# Substitutions in a minibinder against a MULE transposase domain-containing protein

The target is a MULE transposase domain-containing protein from Pentapetalae.

Target sequence: MLFMDGTFLKSRYKGQLLAATTKDGNQGLLPVAFAVVDAESEDNWRWFFENLREIVGDARQLMFISDRNNRLKSALPKIFPIAYHAYCLHHWKMNLRDKVRGHKSFKDRMMFLFRECAYAPTKHKFEKKLSELLAEGKEQVQFFLNDCPFQCWANAYFQR

Starting minibinder: MSEEELVKRRARRLMEAGNHKAVIRVLERFVERTGQKTAVLFYRDKNGNIRVRLPQEPMESLLQ

Co-folded model of the target and the binder:
């Protein structure tokens, strides 16, 4: 499982850091690769993935975890065609909170139900919680979730 | 020893010490000083060894 991230650098260069990390068996973060680039472009992500492939290989199905980033989403399957791509639940949960209109208690409820969906241990429990989430969140939540298959964020659908 | 090789040695030592913030600063300064579009791929190989790859080396894999 590889966590992908891009962040702005604070130097005069004004570039970005692209990073790939994993977790070791001791709860530590293990850096796998990173690069400093001029921009977070699709070409730079493709270049980063090409070099990453030399390090990790492409013989096994990898799980990539990232933000919802269209340039990364576009580049990843070109280099790792059999890999899985899931979204970081923390960032996606915050995106849901930003997109949902309502009182704080309603937003907190939506984020709770979303987390319960994401961590549901079975497809049956997932579907039950999803029904609650869609019933309470209605069109706002439906539009937010419509662009992403359950395999991108729901633990019950990560099966390999 | 070239500037690129000195940067790679420094980055490797800092990575081995676990000082990832200092690694990032070293790479930022190299990119800023040289004006390059991309600077460094930094990784741990299958044997656990820390390797550094600079795209601006006349690396056989990057230039024809």
């Amino acid at each position: 499982m590889l966590f992908m991230d891009g962040t702005f650098l604070k130097s005069r260069y004004k570039g970005q850091l692209l990073a790939a990390t994993t977790k070791d068996g001791n709860q530590g973060l293990l850096p796998v690769a990173f690069a400093v680039v001029d921009a977070e472009s699709e070409d730079n992500w493709r270049w980063f993935f090409e070099n990453l492939r030399e390090i990790v290989g492409d013989a096994r199905q990898l799980m990539f975890i990232s933000d919802r980033n269209n340039r990364l989403k576009s580049a990843l399957p070109k280099i790792f065609p059999i890999a899985y791509h899931a979204y970081c639940l923390h960032h996606w949960k915050m995106n849901l909170r930003d997109k949902v209109r309502g009182h704080k208690s309603f937003k907190d409820r939506m984020m709770f139900l979303f987390r319960e969906c994401a961590y549901a241990p079975t497809k049956h429990k997932f579907e039950k919680k999803l029904s609650e989430l869609l019933a309470e969140g209605k069109e706002q939540v439906q539009f937010f979730l419509n662009d992403c298959p359950f395999q991108c964020w729901a633990n019950a659908y990560f099966q390999r | 020893m070239s500037e690129e090789e000195l940067v790679k040695r420094r980055a490797r030592r800092l990575m081995e010490a676990g000082n990832h913030k200092a690694v990032i600063r070293v790479l930022e300064r190299f990119v800023e000083r040289t004006g390059q579009k991309t600077a460094v791929l930094f990784y741990r190989d299958k044997n656990g060894n820390i390797r550094v790859r600079l795209p601006q080396e006349p690396m056989e894999s990057l230039l024809q």

All structures and binding effects here are computed, so experiments might show something different.

## Step 1: Glu32→Leu/Gln36→Ala/Arg53→Trp

In the starting binder, our first parent sequence, Glu32 rests against target Tyr13, which Gln36 grazes. Arg53 hydrogen-bonds to target Asn51 and forms a salt bridge with Glu54. Does Glu32→Leu/Gln36→Ala/Arg53→Trp improve predicted binding?

Result: No, it makes binding worse. The variant has no reliable modelled position on the target. Losing polar pairings may contribute, but no single substitution can be blamed.

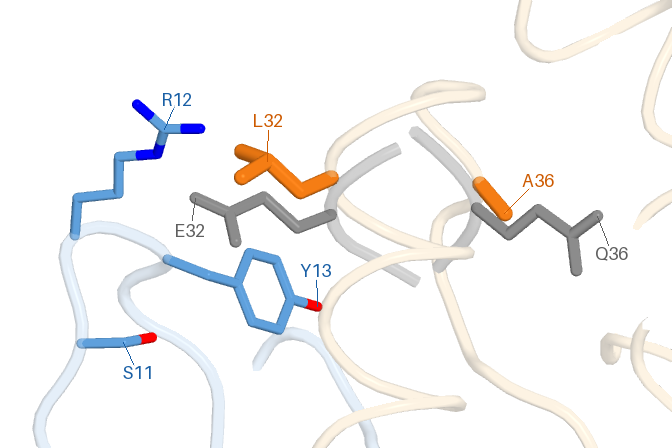
Glu32→Leu/Gln36→Ala near target Arg12 and Tyr13, with old side chains gray, new ones orange and target residues blue. Here and below, any dashes link polar atoms that lie close in one sampled model; only those that persist from model to model count as bonds in the text.

## Step 2: Val31→Thr/Glu57→Gly/Met59→Asn

Val31, in the binder's second helix, touches target Tyr13 and Val36; loop residues Glu57 and Met59 make no lasting contact. Does this variant show enhanced predicted affinity over the parent sequence?

Result: Yes, greatly enhanced, and it becomes the parent sequence. Thr31 keeps both partners, Asn59 brushes target Trp47, and the binder shifts, bringing its His20 and Ile24 against target Phe34. The shift may help, though this step cannot apportion credit.

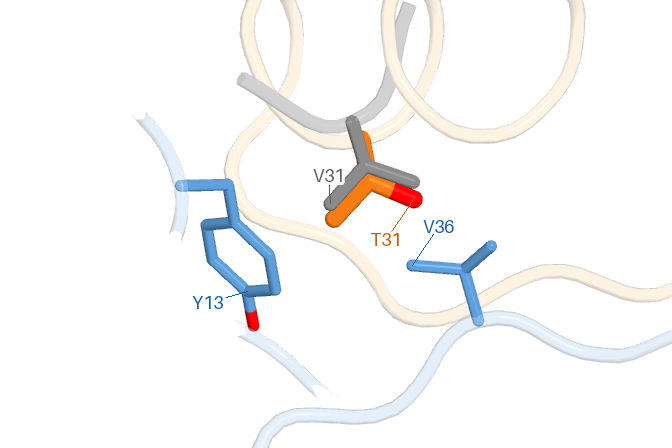
Val31→Thr beside target Tyr13 and Val36.

## Step 3: Thr38→Val/Ala39→Gly/Leu41→Glu

In the binder's first strand, Thr38 pairs its backbone with target Val36, Ala39 touches target Ala35 and Trp47, and Leu41 meets target Ala33, Asn51, Leu52 and Ile55. If we make these substitutions, do we lose predicted affinity?

Result: Yes, it falls sharply. Val38 keeps the backbone bond, but Gly39 hardly reaches the target. Glu41 hydrogen-bonds to the backbone of target Leu52, yet places a charge among mostly nonpolar residues. That charge and glycine's flexibility are plausible costs.

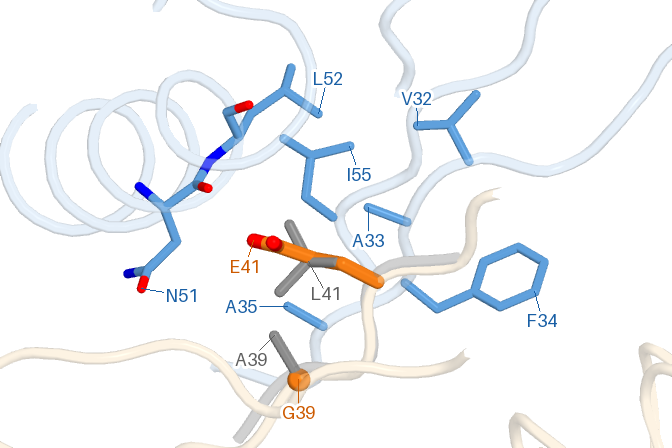
Leu41→Glu/Ala39→Gly near target Ala33, Ala35, Leu52 and Ile55.

## Step 4: Ala39→Ile

The binder's small Ala39 touches target Ala35 and Trp47. Is Ala39→Ile predicted to bind better, worse or the same as the parent sequence?

Result: Better, and it is carried forward. Ile39 keeps those contacts and also reaches target Ala33, Phe48 and Asn51. It probably fills hydrophobic space between the target's strand and helix, and its branched shape suits a strand.

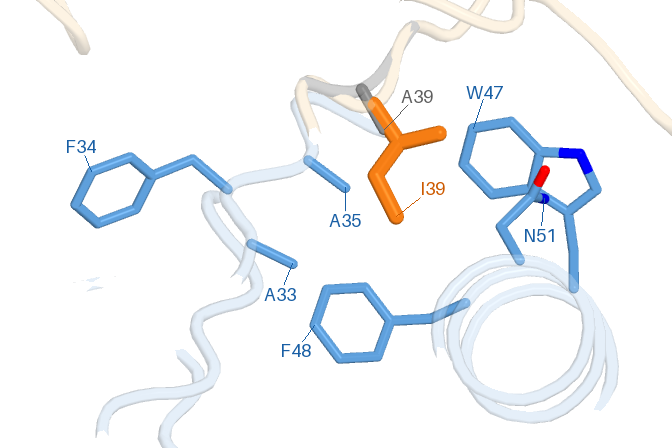
Ala39→Ile among target Ala33, Ala35, Trp47, Phe48 and Asn51.

## Step 5: Glu32→Arg

The binder's Glu32 now forms a salt bridge with target Arg12. Is predicted binding preserved with Glu32→Arg?

Result: No, it is greatly reduced. Arg32 lies against target Tyr13 and the salt bridge is gone. Reversing the charge probably turns attraction to target Arg12 into repulsion.

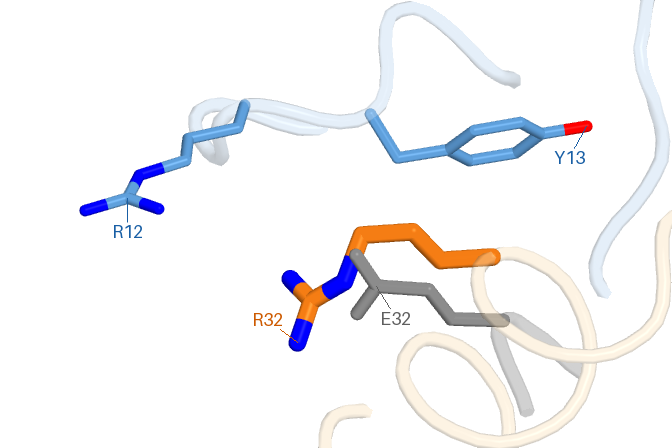
Glu32→Arg beside target Arg12 and Tyr13.

## Step 6: Thr31→Ala/Thr38→Ser/Ile39→Ala

The binder's Thr31 touches target Tyr13 and Val36, Thr38 pairs with the Val36 backbone, and Ile39 fills the space by target Trp47 and Phe48. Does shrinking all three improve predicted binding?

Result: No, it makes binding much worse. Ala31 has no stable contact, Ser38 loses the backbone bond, and Ala39 touches only target Val37 and Trp47. Packing and strand pairing probably both suffer.

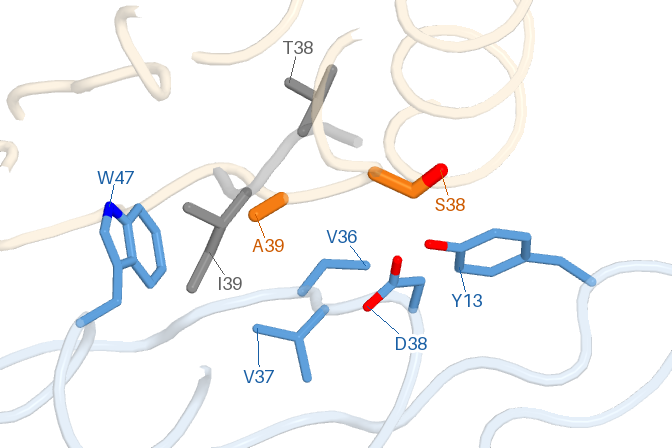
Ile39→Ala/Thr38→Ser near target Val36, Val37 and Trp47, with the old binder overlaid on the new pose.

## Step 7: His20→Val

His20, in the binder's second helix, sits against target Pro31. Does His20→Val show enhanced predicted affinity?

Result: No, it is greatly diminished. Val20 touches target Phe34 instead, while binder Ile24 loses that ring. Histidine's flat ring may cover the proline in a way the shorter valine cannot.

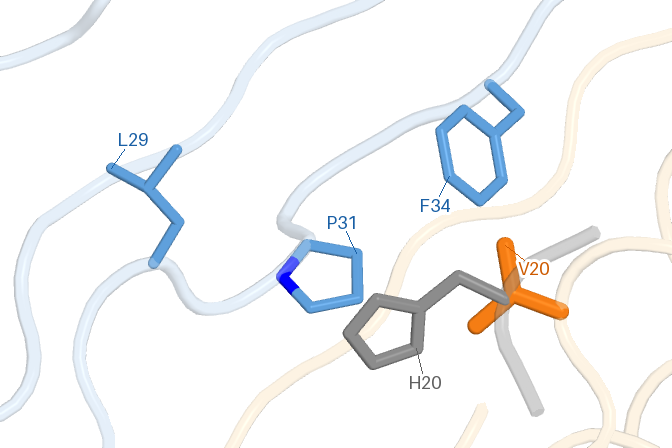
His20→Val near target Pro31 and Phe34.

## Step 8: Met15→Phe/His20→Val/Glu28→Val

The binder's Met15 and His20 both contact target Pro31, and Glu28 lies against target Leu9. If we make these substitutions, do we lose predicted affinity?

Result: Yes, a great deal. Phe15 and Val28 keep the old partners, but Val20 again moves to target Phe34, and binder Val23 and Leu27 lose contacts. His20→Val was very costly alone, so the other substitutions are hard to judge.

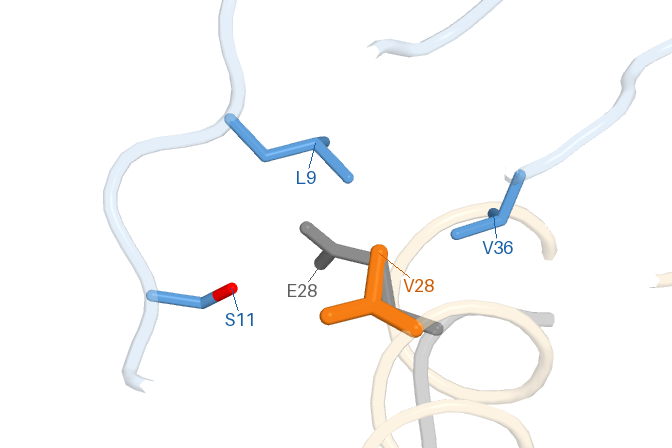
Glu28→Val near target Leu9, Ser11 and Val36.

## Step 9: Glu28→Met

The binder's Glu28 touches target Leu9 without forming a salt bridge. Is Glu28→Met predicted to be better, worse or the same?

Result: About the same, so the parent sequence stays. Met28 contacts target Leu9 and Ser11. A negative charge seems dispensable here, and added hydrophobicity brings no evident gain.

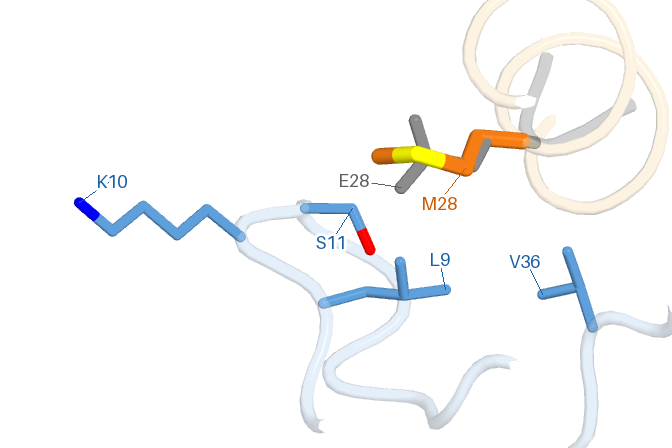
Glu28→Met near target Leu9, Lys10 and Ser11.

## Step 10: Thr31→Val

The binder's Thr31 contacts target Tyr13 and Val36. Is predicted binding preserved when it reverts to valine?

Result: No, it is reduced. Val31 keeps target Val36 but loses Tyr13. The side chains have similar shapes, so threonine's hydroxyl may suit this partly polar edge. This suggests Thr31 contributed to the gain in step 2.

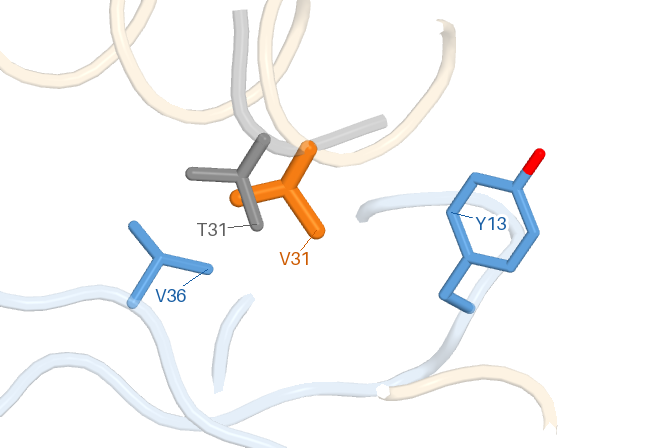
Thr31→Val beside target Tyr13 and Val36.

## Step 11: Val23→Gln

Val23, in the binder's second helix, rests on target Phe34. Does Val23→Gln improve predicted binding?

Result: No, it makes binding much worse, and the binder can no longer be placed with confidence. A longer, polar side chain probably fits poorly where the helix covers this aromatic ring.

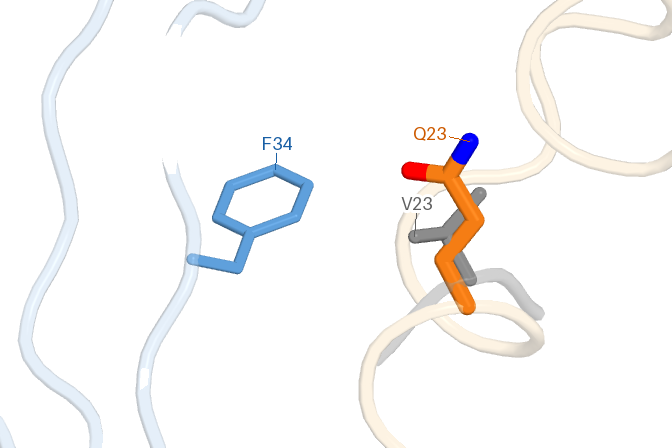
Val23→Gln beside target Phe34.

## Step 12: Leu6→Arg/Leu41→Tyr/Pro55→Ala

The binder's Leu6 has no lasting target contact, Leu41 touches target Asn51 and Ile55, and Pro55 also meets Asn51. Does this variant show enhanced predicted affinity?

Result: No, it is diminished. Tyr41 adds hydrogen bonds to target Asn51, but Ala55 only skims the surface and Arg6 makes no steady contact. Binder Leu27 and Val40 lose packing against the target's strand, which may outweigh the new bonds.

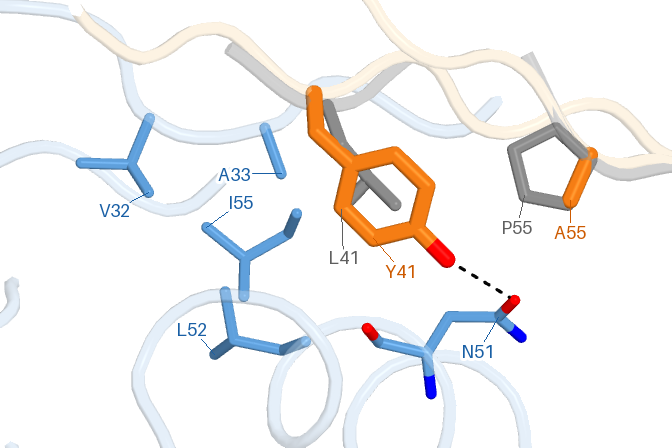
Leu41→Tyr/Pro55→Ala near target Asn51, Leu52 and Ile55.

## Step 13: Leu62→Thr

Leu62, in the binder's tail, has no consistent target contact. If we make Leu62→Thr, do we lose predicted affinity?

Result: No, affinity is roughly kept, and the parent sequence is unchanged. Thr62 only grazes target Glu54, so this position probably contributes little.

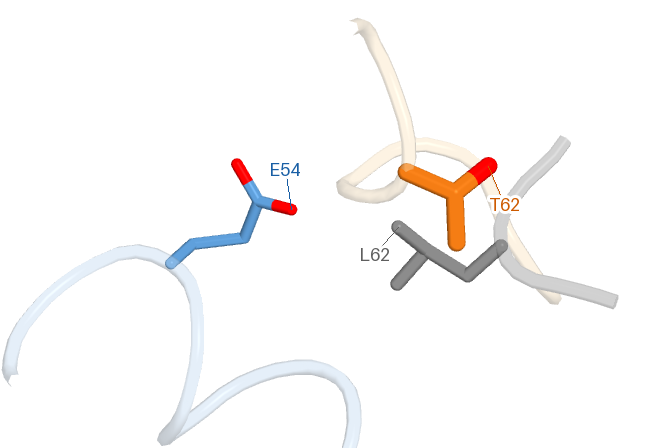
Leu62→Thr near target Glu54, with the old binder overlaid on the new pose.

## Step 14: Glu28→Lys

The binder's Glu28 rests against target Leu9. Is Glu28→Lys predicted to be better, worse or the same?

Result: Much worse. Lys28 still touches target Leu9, so the contacts do not explain the drop. Since neutral methionine was tolerated, the positive charge may be unwelcome near the target loop carrying Lys10 and Arg12.

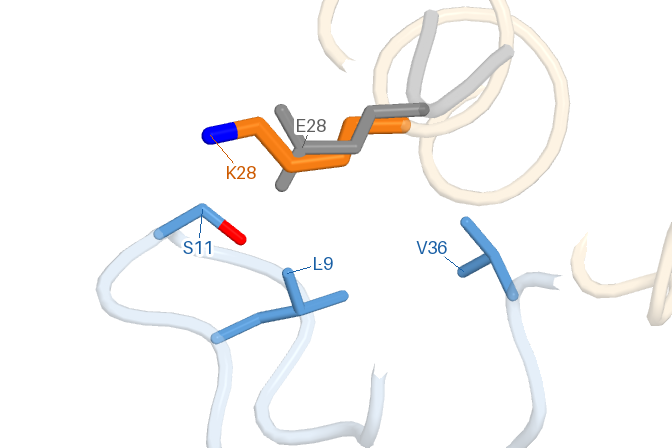
Glu28→Lys near target Leu9, Ser11 and Val36.

## Step 15: Glu32→Asp/Val40→Leu/Phe42→Tyr

The binder's Glu32 pairs with target Arg12. Val40 and Phe42 form backbone hydrogen bonds with target Phe34 and Val32 respectively, and Val40 also packs against Phe34. Is predicted binding preserved after these conservative substitutions?

Result: No, it is greatly reduced. The salt bridge and backbone bonds survive, and Tyr42 touches target Pro31 and Val32. Leu40 loses the packing against target Phe34, a possible cause, though the contacts scarcely explain so large a loss.

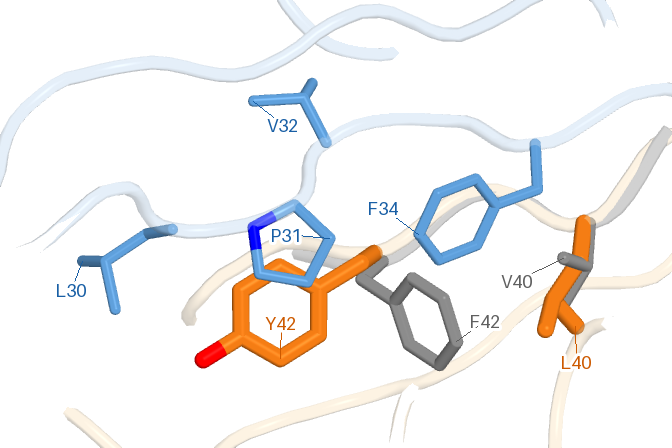
Phe42→Tyr/Val40→Leu near target Pro31, Val32 and Phe34.

## Step 16: Leu27→Met/Ile39→Lys/Leu63→Val

The binder's Leu27 covers target Phe34, Ala35 and Val36, Ile39 nestles by target Trp47 and Phe48, and Leu63 has no stable contact. Does this combination improve predicted binding?

Result: No, it makes binding much worse, and the binder sits differently. Neither Met27 nor Val63 holds a contact, while Lys39 touches target Val37 and Trp47 and hydrogen-bonds to Asn44. Disturbing two hydrophobic anchors is the likely reason.

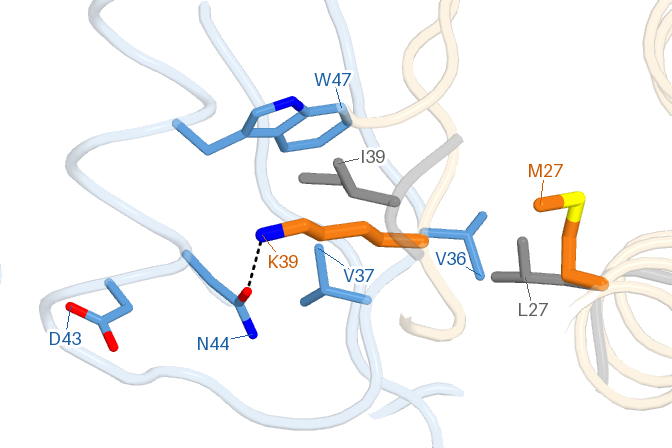
Ile39→Lys/Leu27→Met near target Val37, Asn44 and Trp47, with the old binder overlaid on the new pose.

## Step 17: Glu28→Met/Ile39→Ala/Pro58→Ile

The binder's Glu28 touches target Leu9, Ile39 reaches target Ala33, Ala35, Trp47, Phe48 and Asn51, and Pro58 brushes Trp47. Does this variant show enhanced predicted affinity?

Result: No, it is diminished. Met28 keeps target Leu9, Ile58 makes no steady contact, and Ala39 retains only target Ala35 and Trp47. Glu28→Met was neutral alone, so undoing step 4 is the likeliest cause, though Pro58→Ile may contribute.

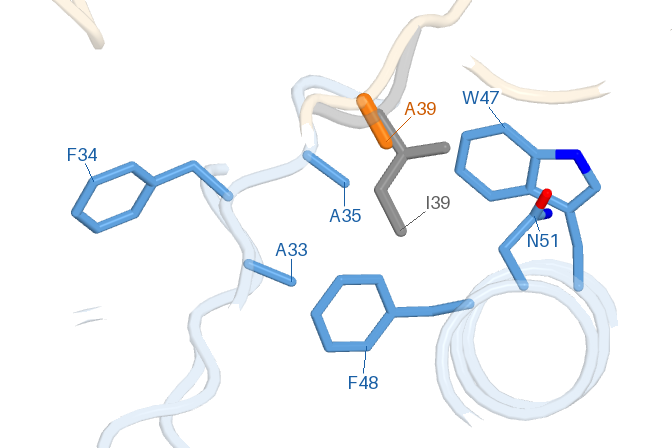
Ile39→Ala among target Ala33, Ala35, Trp47 and Phe48.

## What does this target want from a binder?

The best design comes from step 4. It carries Val31→Thr/Ala39→Ile/Glu57→Gly/Met59→Asn and is predicted to bind far better than the start, with a confidently modelled interface.

Final sequence: MSEEELVKRRARRLMEAGNHKAVIRVLERFTERTGQKTIVLFYRDKNGNIRVRLPQGPNESLLQ

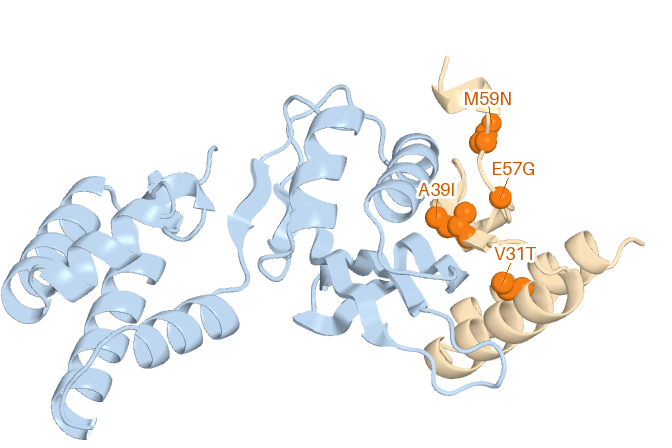
The final complex, with the target pale blue, the binder pale orange and side chains that differ from the start as orange spheres.

The predictions favor a binder strand whose positions 38, 40 and 42 pair with the backbone of target Val36, Phe34 and Val32. Along it, position 39 does best with a branched hydrophobic side chain, isoleucine, reaching target Trp47 and Phe48. Leu41 against target Ile55 seems worth keeping, although its replacements came only in combinations.

On the binder's second helix, they favor His20 against target Pro31, nonpolar Val23 and Leu27 over target Phe34, and threonine at 31 beside target Tyr13 and Val36. Glu32 supplies a negative charge for target Arg12, while position 28 accepts glutamate or methionine.

The models argue against positive charge at binder positions 28 and 32, valine at 20, glutamine at 23 and shrinking residue 39. Variants that gained hydrogen bonds while giving up hydrophobic packing also fared worse.